Mutating a nanobody against DNA polymerase V

The target is DNA polymerase V, represented by this sequence: MPRQPDIRAAFIAAIQQNPKGYLCLHTDKFIAELQERHWHFSQTDANSWIERYQPDFADKTTNGSENRYWILRNMGRIF

The starting nanobody, numbered sequentially like the target, is: EVQLVESGGGLVQPGGSLTLSCAASGFTFEIPLEAWYRQAPGKKRELVAGILLDGRTYYMDSVKGRFTISRDNAKNSVYLQMNSLRAEDTAVYYCAAFAFSRRDSRYWGQGTLVTVSS

The two are predicted to dock like this:
Amino acid sequence: MPRQPDIRAAFIAAIQQNPKGYLCLHTDKFIAELQERHWHFSQTDANSWIERYQPDFADKTTNGSENRYWILRNMGRIF
Amino acid sequence: EVQLVESGGGLVQPGGSLTLSCAASGFTFEIPLEAWYRQAPGKKRELVAGILLDGRTYYMDSVKGRFTISRDNAKNSVYLQMNSLRAEDTAVYYCAAFAFSRRDSRYWGQGTLVTVSS
């Protein structure tokens, strides 16, 4: 059973930059990073973890896939 | 008490250079992502550059090749070297730290103004 720091480390390793320069990841990349660390998450479990623990990332998937496209939210005005 | 303090902003001519600094204090953990954002008048704040705990760096397209982000872990500081500055780089620059945790996920500095004008 993985601890939260181990899951978070896999999530951070999955972060990439898209062609526009935004930090992003796909759910399957996060799953692959977990698998490299010997943990096996379904898409459902991986997506639920991101929704619960990573509020700075927004789901920007356009095709209904559970291999979701997560983008670090752009910050608006300071306030 | 967690703080991020920016310094190094100022007035510079086009083609000039500036180095921004961000000193971090009060953090009890290694910061997974540190970044520079900027906000020009009337525009939304945008990510300029980021550095991950593992050393990977990221840049917006318009600053690639001109800006360099770096980190000095001994000083708990992050730097943004800005070269070949242009008028469109005029903005308030903010240092940000992202903990990627449920409780306190992000922290911001106060901002430092960079003005590029002839």

All structures and binding effects here are computed estimates that would need confirming by experiment.

The first variant changes the nanobody's proline 32 to valine, arginine 56 to leucine and phenylalanine 100 to glutamine, and its predicted binding outlook is negative. Originally, Pro32 in CDR1 touches target Ile12, Arg56 in CDR2 hydrogen-bonds to the target backbone, and Phe100 in CDR3 lies against target Ile12, Ile15, Gln54 and Phe57. The variant has no reliable pose, and the blame cannot be divided.

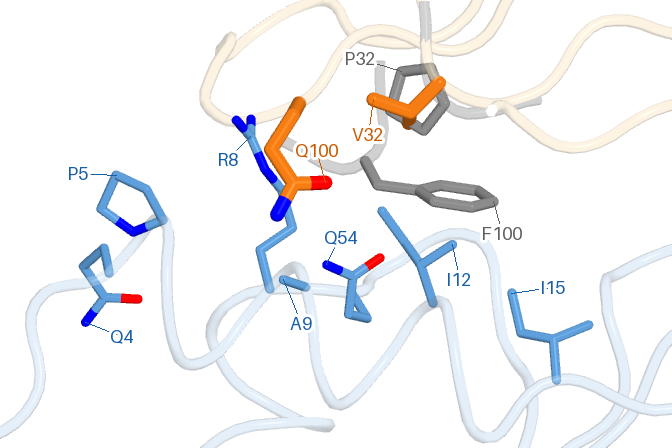
Phenylalanine 100 to glutamine and proline 32 to valine, overlaid on the earlier pose near target Ile12 and Gln54, with old side chains gray, new ones orange and target residues blue. Throughout, dashed lines are the polar contacts of just the one model drawn; the text follows the consensus of the predictions, so the two can differ.

Changing tyrosine 59 to glutamate and arginine 106 to lysine is predicted to hurt binding. Tyr59 in CDR2 bonds through its backbone to target Gln17, while Arg106 in CDR3 forms a salt bridge with target Asp56. Lysine keeps the positive charge, but the model is too uncertain to show whether the bridge survives.

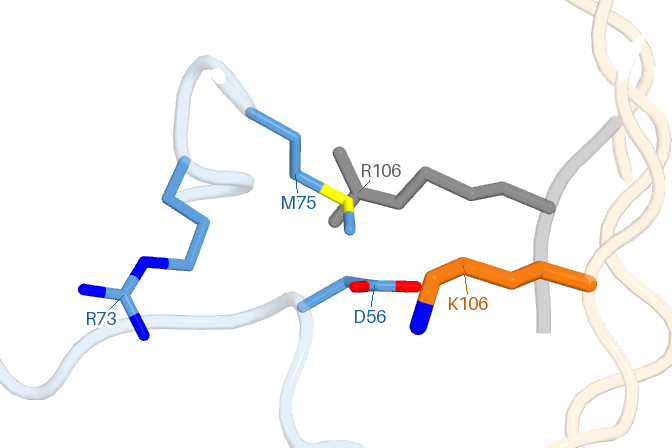
Arginine 106 to lysine, near target Asp56, Arg73 and Met75.

For alanine 99 to arginine, phenylalanine 100 to valine and arginine 106 to tyrosine, predicted binding is lower. Ala99 in CDR3 only grazes target Arg8, so arginine there might meet repulsion, while the other mutations remove a ring and a salt bridge. No dependable structure tests these ideas.

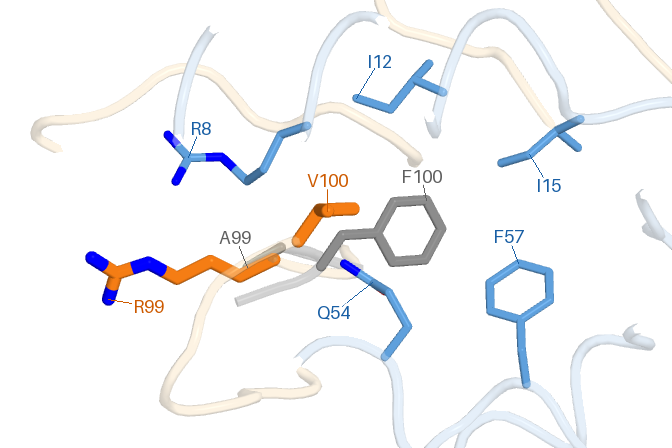
Phenylalanine 100 to valine and alanine 99 to arginine, near target Arg8, Ile12 and Phe57.

With phenylalanine 100 to asparagine alone, the nanobody is expected to rank below the best design so far. Its placement is uncertain, but a small polar amide is presumably a poor substitute for a ring on this largely hydrophobic patch.

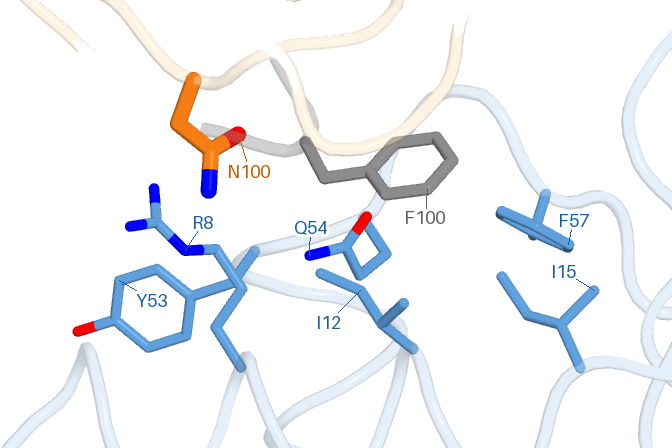
Phenylalanine 100 to asparagine, overlaid on the earlier pose near target Ile12, Ile15 and Phe57.

Under tyrosine 59 to threonine and arginine 106 to lysine, modelled affinity goes down, and no clear pose emerges. It is tempting to blame the lysine, but both variants carrying it also replace the nanobody's Tyr59.

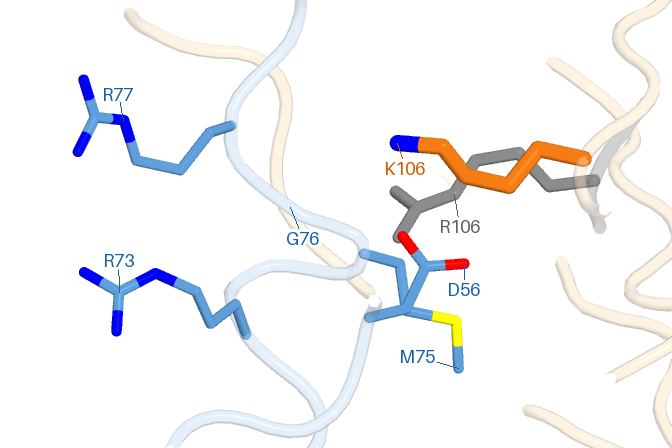
Arginine 106 to lysine, near target Asp56, Arg73 and Arg77.

Computed against the best design so far, tyrosine 58 to phenylalanine is strongly positive for binding, and it is carried forward. This CDR2 ring still rests against target Gln16, Gln17 and Leu23, but loses its hydrogen bond to the backbone of target Ile15. The contacts alone do not explain the gain. Perhaps that bond never repaid the cost of stripping water from the hydroxyl.

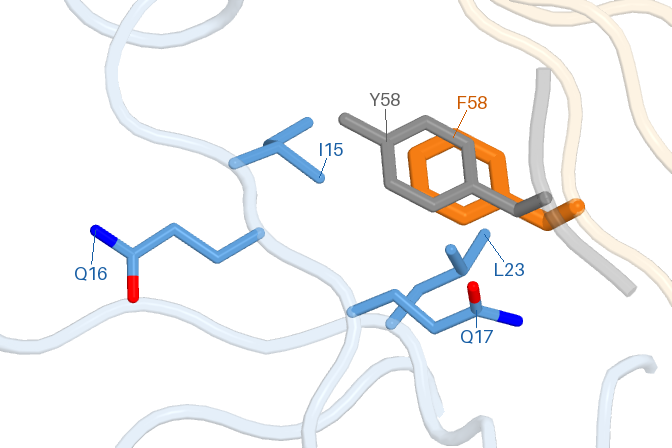
Tyrosine 58 to phenylalanine, near target Ile15, Gln16, Gln17 and Leu23.

For proline 32 to glutamine, phenylalanine 100 to glutamine and arginine 106 to asparagine, the predicted outlook is strongly negative. Polar amides replace nonpolar residues that touched target Ile12, and the charge that paired with target Asp56 is gone. The new contacts cannot be reliably placed.

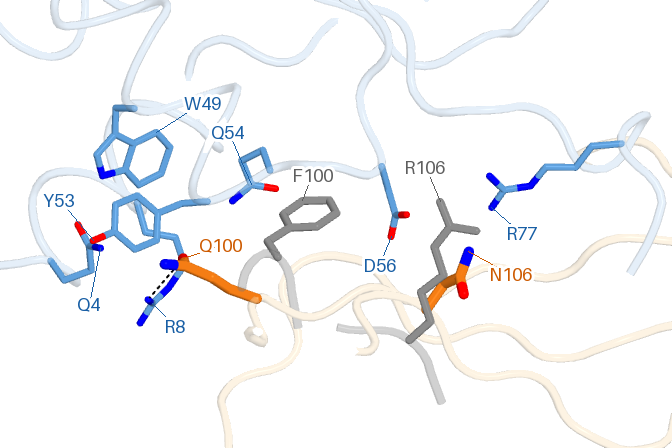
Phenylalanine 100 to glutamine and arginine 106 to asparagine, near target Trp49, Gln54 and Asp56.

Changing proline 32 to methionine and phenylalanine 100 to tryptophan is predicted to help binding, and both are kept. Met32 reaches beyond target Ile12 to Phe11, Gln54 and Phe57. Trp100 exchanges target Ile15 and Phe57 for Arg8, Phe11 and Trp49. Elsewhere, the nanobody's Glu30 gains a salt bridge with target Arg8, and its Leu53 and Asp54 meet target Ile12. Together the larger side chains seem to cover the target's helices more fully.

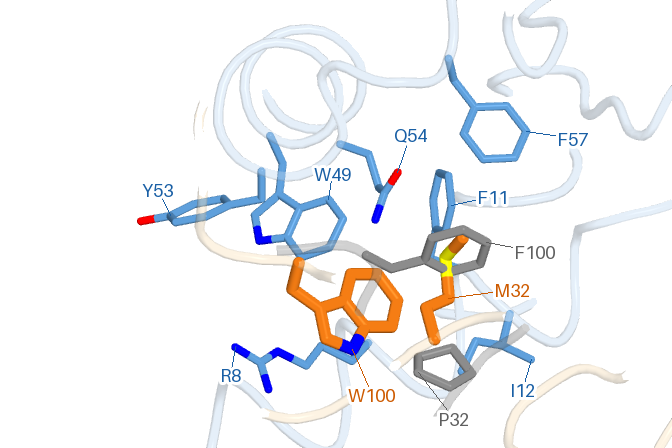
Phenylalanine 100 to tryptophan and proline 32 to methionine, near target Phe11, Ile12 and Trp49.

For arginine 56 to methionine, computed binding is much lower. Arg56 hydrogen-bonds to the backbone of target Ile12 and Ile15, whereas methionine merely brushes Ile15. Its side chain cannot donate hydrogen bonds to backbone carbonyls, which probably explains the loss.

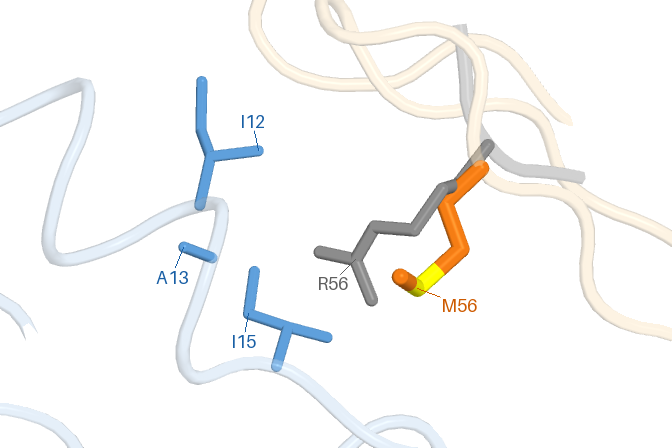
Arginine 56 to methionine, near target Ile12, Ala13 and Ile15.

With alanine 99 to valine, tryptophan 100 to phenylalanine and arginine 106 to aspartate, the nanobody is expected to rank above the best design so far, and all three are carried forward. Val99 keeps a backbone hydrogen bond to target Gln54, and Phe100 keeps tryptophan's partners. Yet Asp106 trades a salt bridge for a like charge beside target Asp56, and Met32 loses target Phe57. These contacts leave the improvement unexplained.

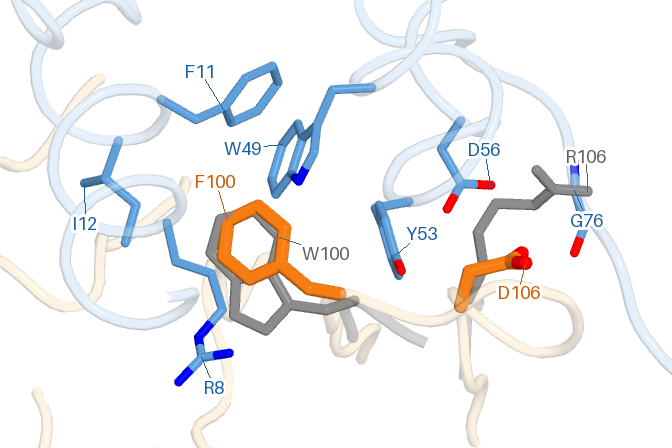
Tryptophan 100 to phenylalanine and arginine 106 to aspartate, near target Phe11, Trp49 and Asp56.

Under aspartate 104 to glutamate, predicted affinity holds about steady, and the mutation is not kept. Neither residue makes lasting contact with the target from this CDR3 position, so extra length probably matters little.

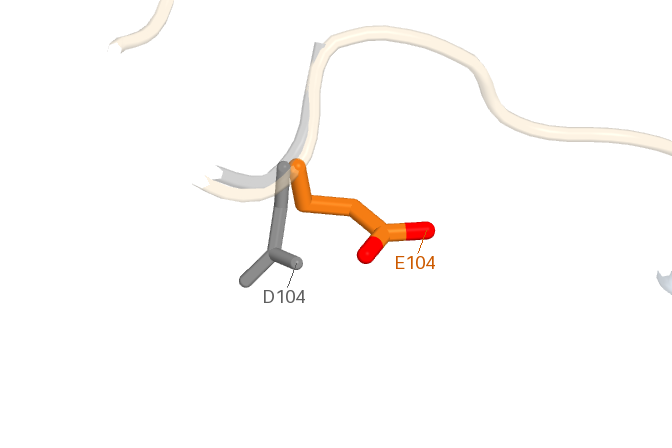
Aspartate 104 to glutamate, with no target residue close enough to draw.

Computed against the best design so far, methionine 32 to isoleucine, leucine 33 to isoleucine and phenylalanine 100 to leucine are together strongly negative. Ile32 trades target Gln54 for Arg8, and Ile33 adds target Phe57 to Leu23. Leu100 leaves target Phe11, Ile12 and Gln54 for Gln4 and Tyr53. Backbone hydrogen bonds from the nanobody's Val99 and Ser101 to target Gln54 and Tyr53 also vanish, suggesting that CDR3 sits less securely.

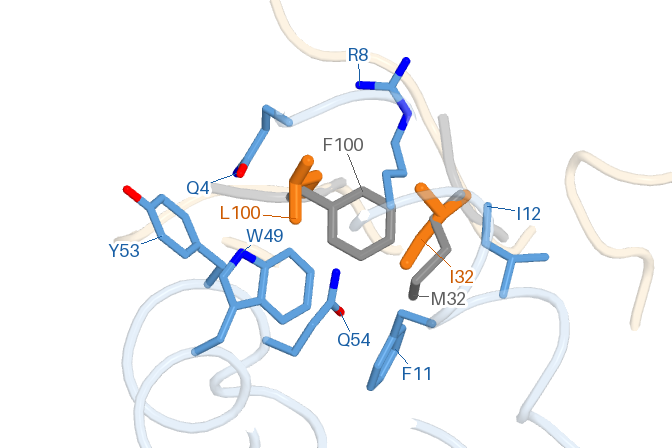
Phenylalanine 100 to leucine and methionine 32 to isoleucine, near target Phe11, Ile12 and Tyr53.

For methionine 32 to phenylalanine, leucine 52 to aspartate and serine 105 to proline, the modelled outlook is strongly negative, without a trustworthy pose. Leu52 in CDR2 covers target Ile12 and Ile15, an unpromising place for a charge. Proline also cannot reproduce the hydrogen bond from Ser105 in CDR3 to target Asp56. Either could contribute.

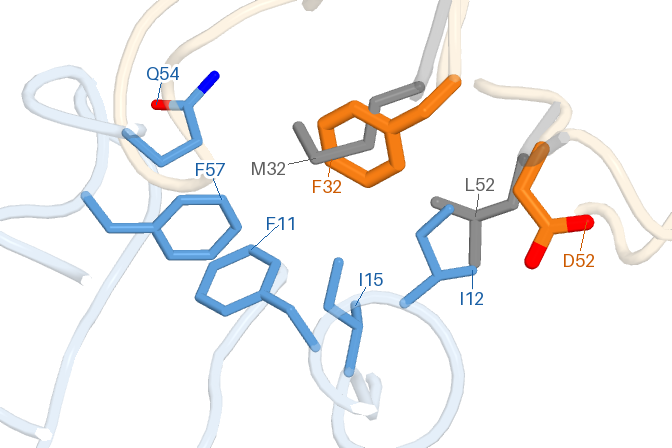
Methionine 32 to phenylalanine and leucine 52 to aspartate, overlaid on the earlier pose near target Phe11, Ile12 and Ile15.

Changing arginine 56 to threonine, phenylalanine 100 to tyrosine and serine 105 to aspartate is predicted to hurt binding greatly. The pose is unresolved, but threonine is probably too short for arginine's bonds, tyrosine brings a hydroxyl to a mostly nonpolar site, and aspartate may repel target Asp56.

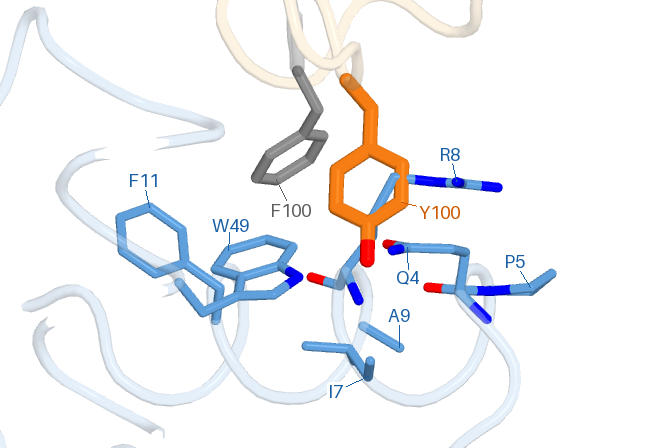
Phenylalanine 100 to tyrosine, overlaid on the earlier pose near target Arg8, Phe11 and Trp49.

For leucine 52 to alanine and tyrosine 59 to phenylalanine, expected binding is much lower. Phe59 preserves the backbone bond to target Gln17, but Ala52 loses target Ile15 and scarcely reaches Ile12. The bond between Ser101 and target Tyr53 also goes. Lost hydrophobic packing is a plausible cause, though neither mutation is tested alone.

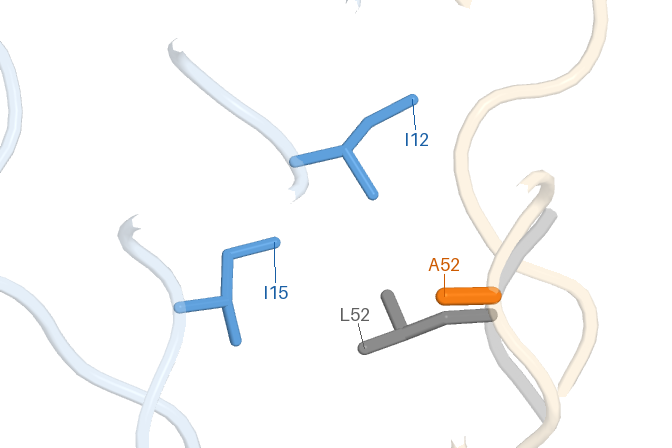
Leucine 52 to alanine, near target Ile12 and Ile15.

With methionine 32 to proline, phenylalanine 58 to leucine and aspartate 106 to methionine, the nanobody is predicted to rank far below the best design so far. It gives up methionine's reach in CDR1 and the ring against target Gln17 and Leu23. No convincing pose shows which mutation matters most.

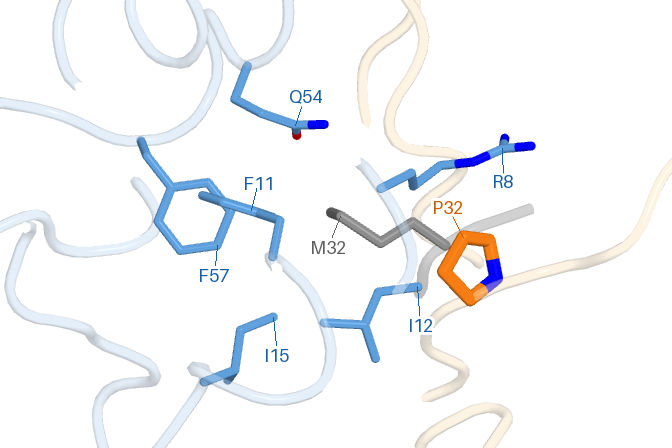
Methionine 32 to proline, near target Phe11, Ile12 and Gln54.

Under methionine 32 to phenylalanine and aspartate 106 to arginine, computed affinity stays about the same, and neither is kept. Phe32 retains methionine's partners and adds target Ile15. Arg106 restores the salt bridge to target Asp56 and bonds to the backbone of target Arg73, while framework Trp108 meets target Met75. Extra contacts need not improve a prediction.

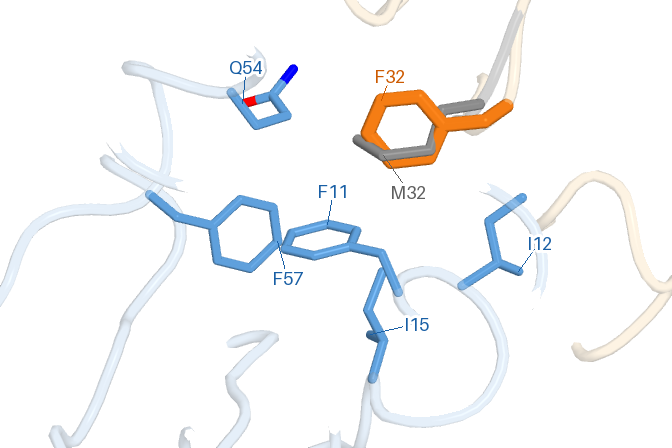
Methionine 32 to phenylalanine, near target Phe11, Ile12, Ile15 and Gln54.

Computed against the best design so far, serine 101 to glutamate, serine 105 to tyrosine and aspartate 106 to tyrosine are together strongly negative. The pose shifts, and Glu101 forms a salt bridge with target Arg8 in place of the backbone bond to target Tyr53. Neither new tyrosine holds a steady contact, and Met32 and Val99 lose target Gln54. The new bridge apparently cannot make up for the disruption.

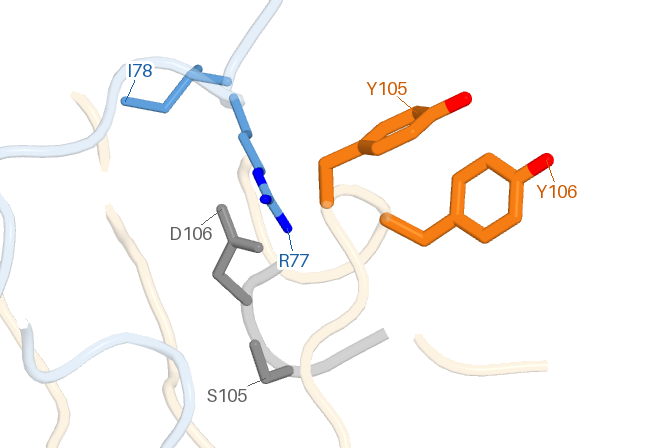
Aspartate 106 to tyrosine and serine 105 to tyrosine near target Arg77 and Ile78, with the old nanobody overlaid on the new pose.

The best design overall carries proline 32 to methionine, tyrosine 58 to phenylalanine, alanine 99 to valine and arginine 106 to aspartate, and is predicted to bind far better than the start, with a confidently modelled interface.

Its sequence is: EVQLVESGGGLVQPGGSLTLSCAASGFTFEIMLEAWYRQAPGKKRELVAGILLDGRTFYMDSVKGRFTISRDNAKNSVYLQMNSLRAEDTAVYYCAAFVFSRRDSDYWGQGTLVTVSS

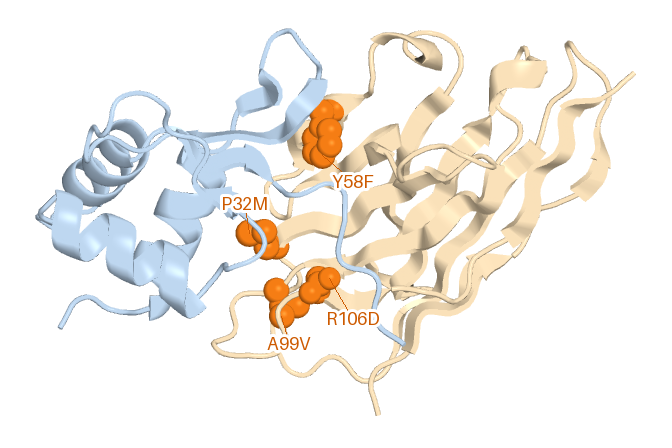
The final complex, with the target pale blue, the nanobody pale orange and side chains that differ from the start as orange spheres.

The predictions favor hydrophobic cover for target Phe11, Ile12, Ile15 and Trp49. On the nanobody, that means phenylalanine or tryptophan at 100, leucine at 52, and methionine or possibly phenylalanine at 32, although much of this evidence comes from combined mutations. Single mutations most clearly support phenylalanine over tyrosine at 58, against target Gln17 and Leu23, and arginine at 56 to bond with the target backbone.

They also favor a CDR3 that keeps its backbone bonds from 99 and 101 to target Gln54 and Tyr53, with serine at 105 beside target Asp56. Position 106 can carry either charge in well-ranked designs, and 104 accepts either acid. The changes to avoid are smaller or more polar residues at 52 and 100, loss of the long hydrogen-bond donor at 56, and bulky CDR3 combinations that shift the pose.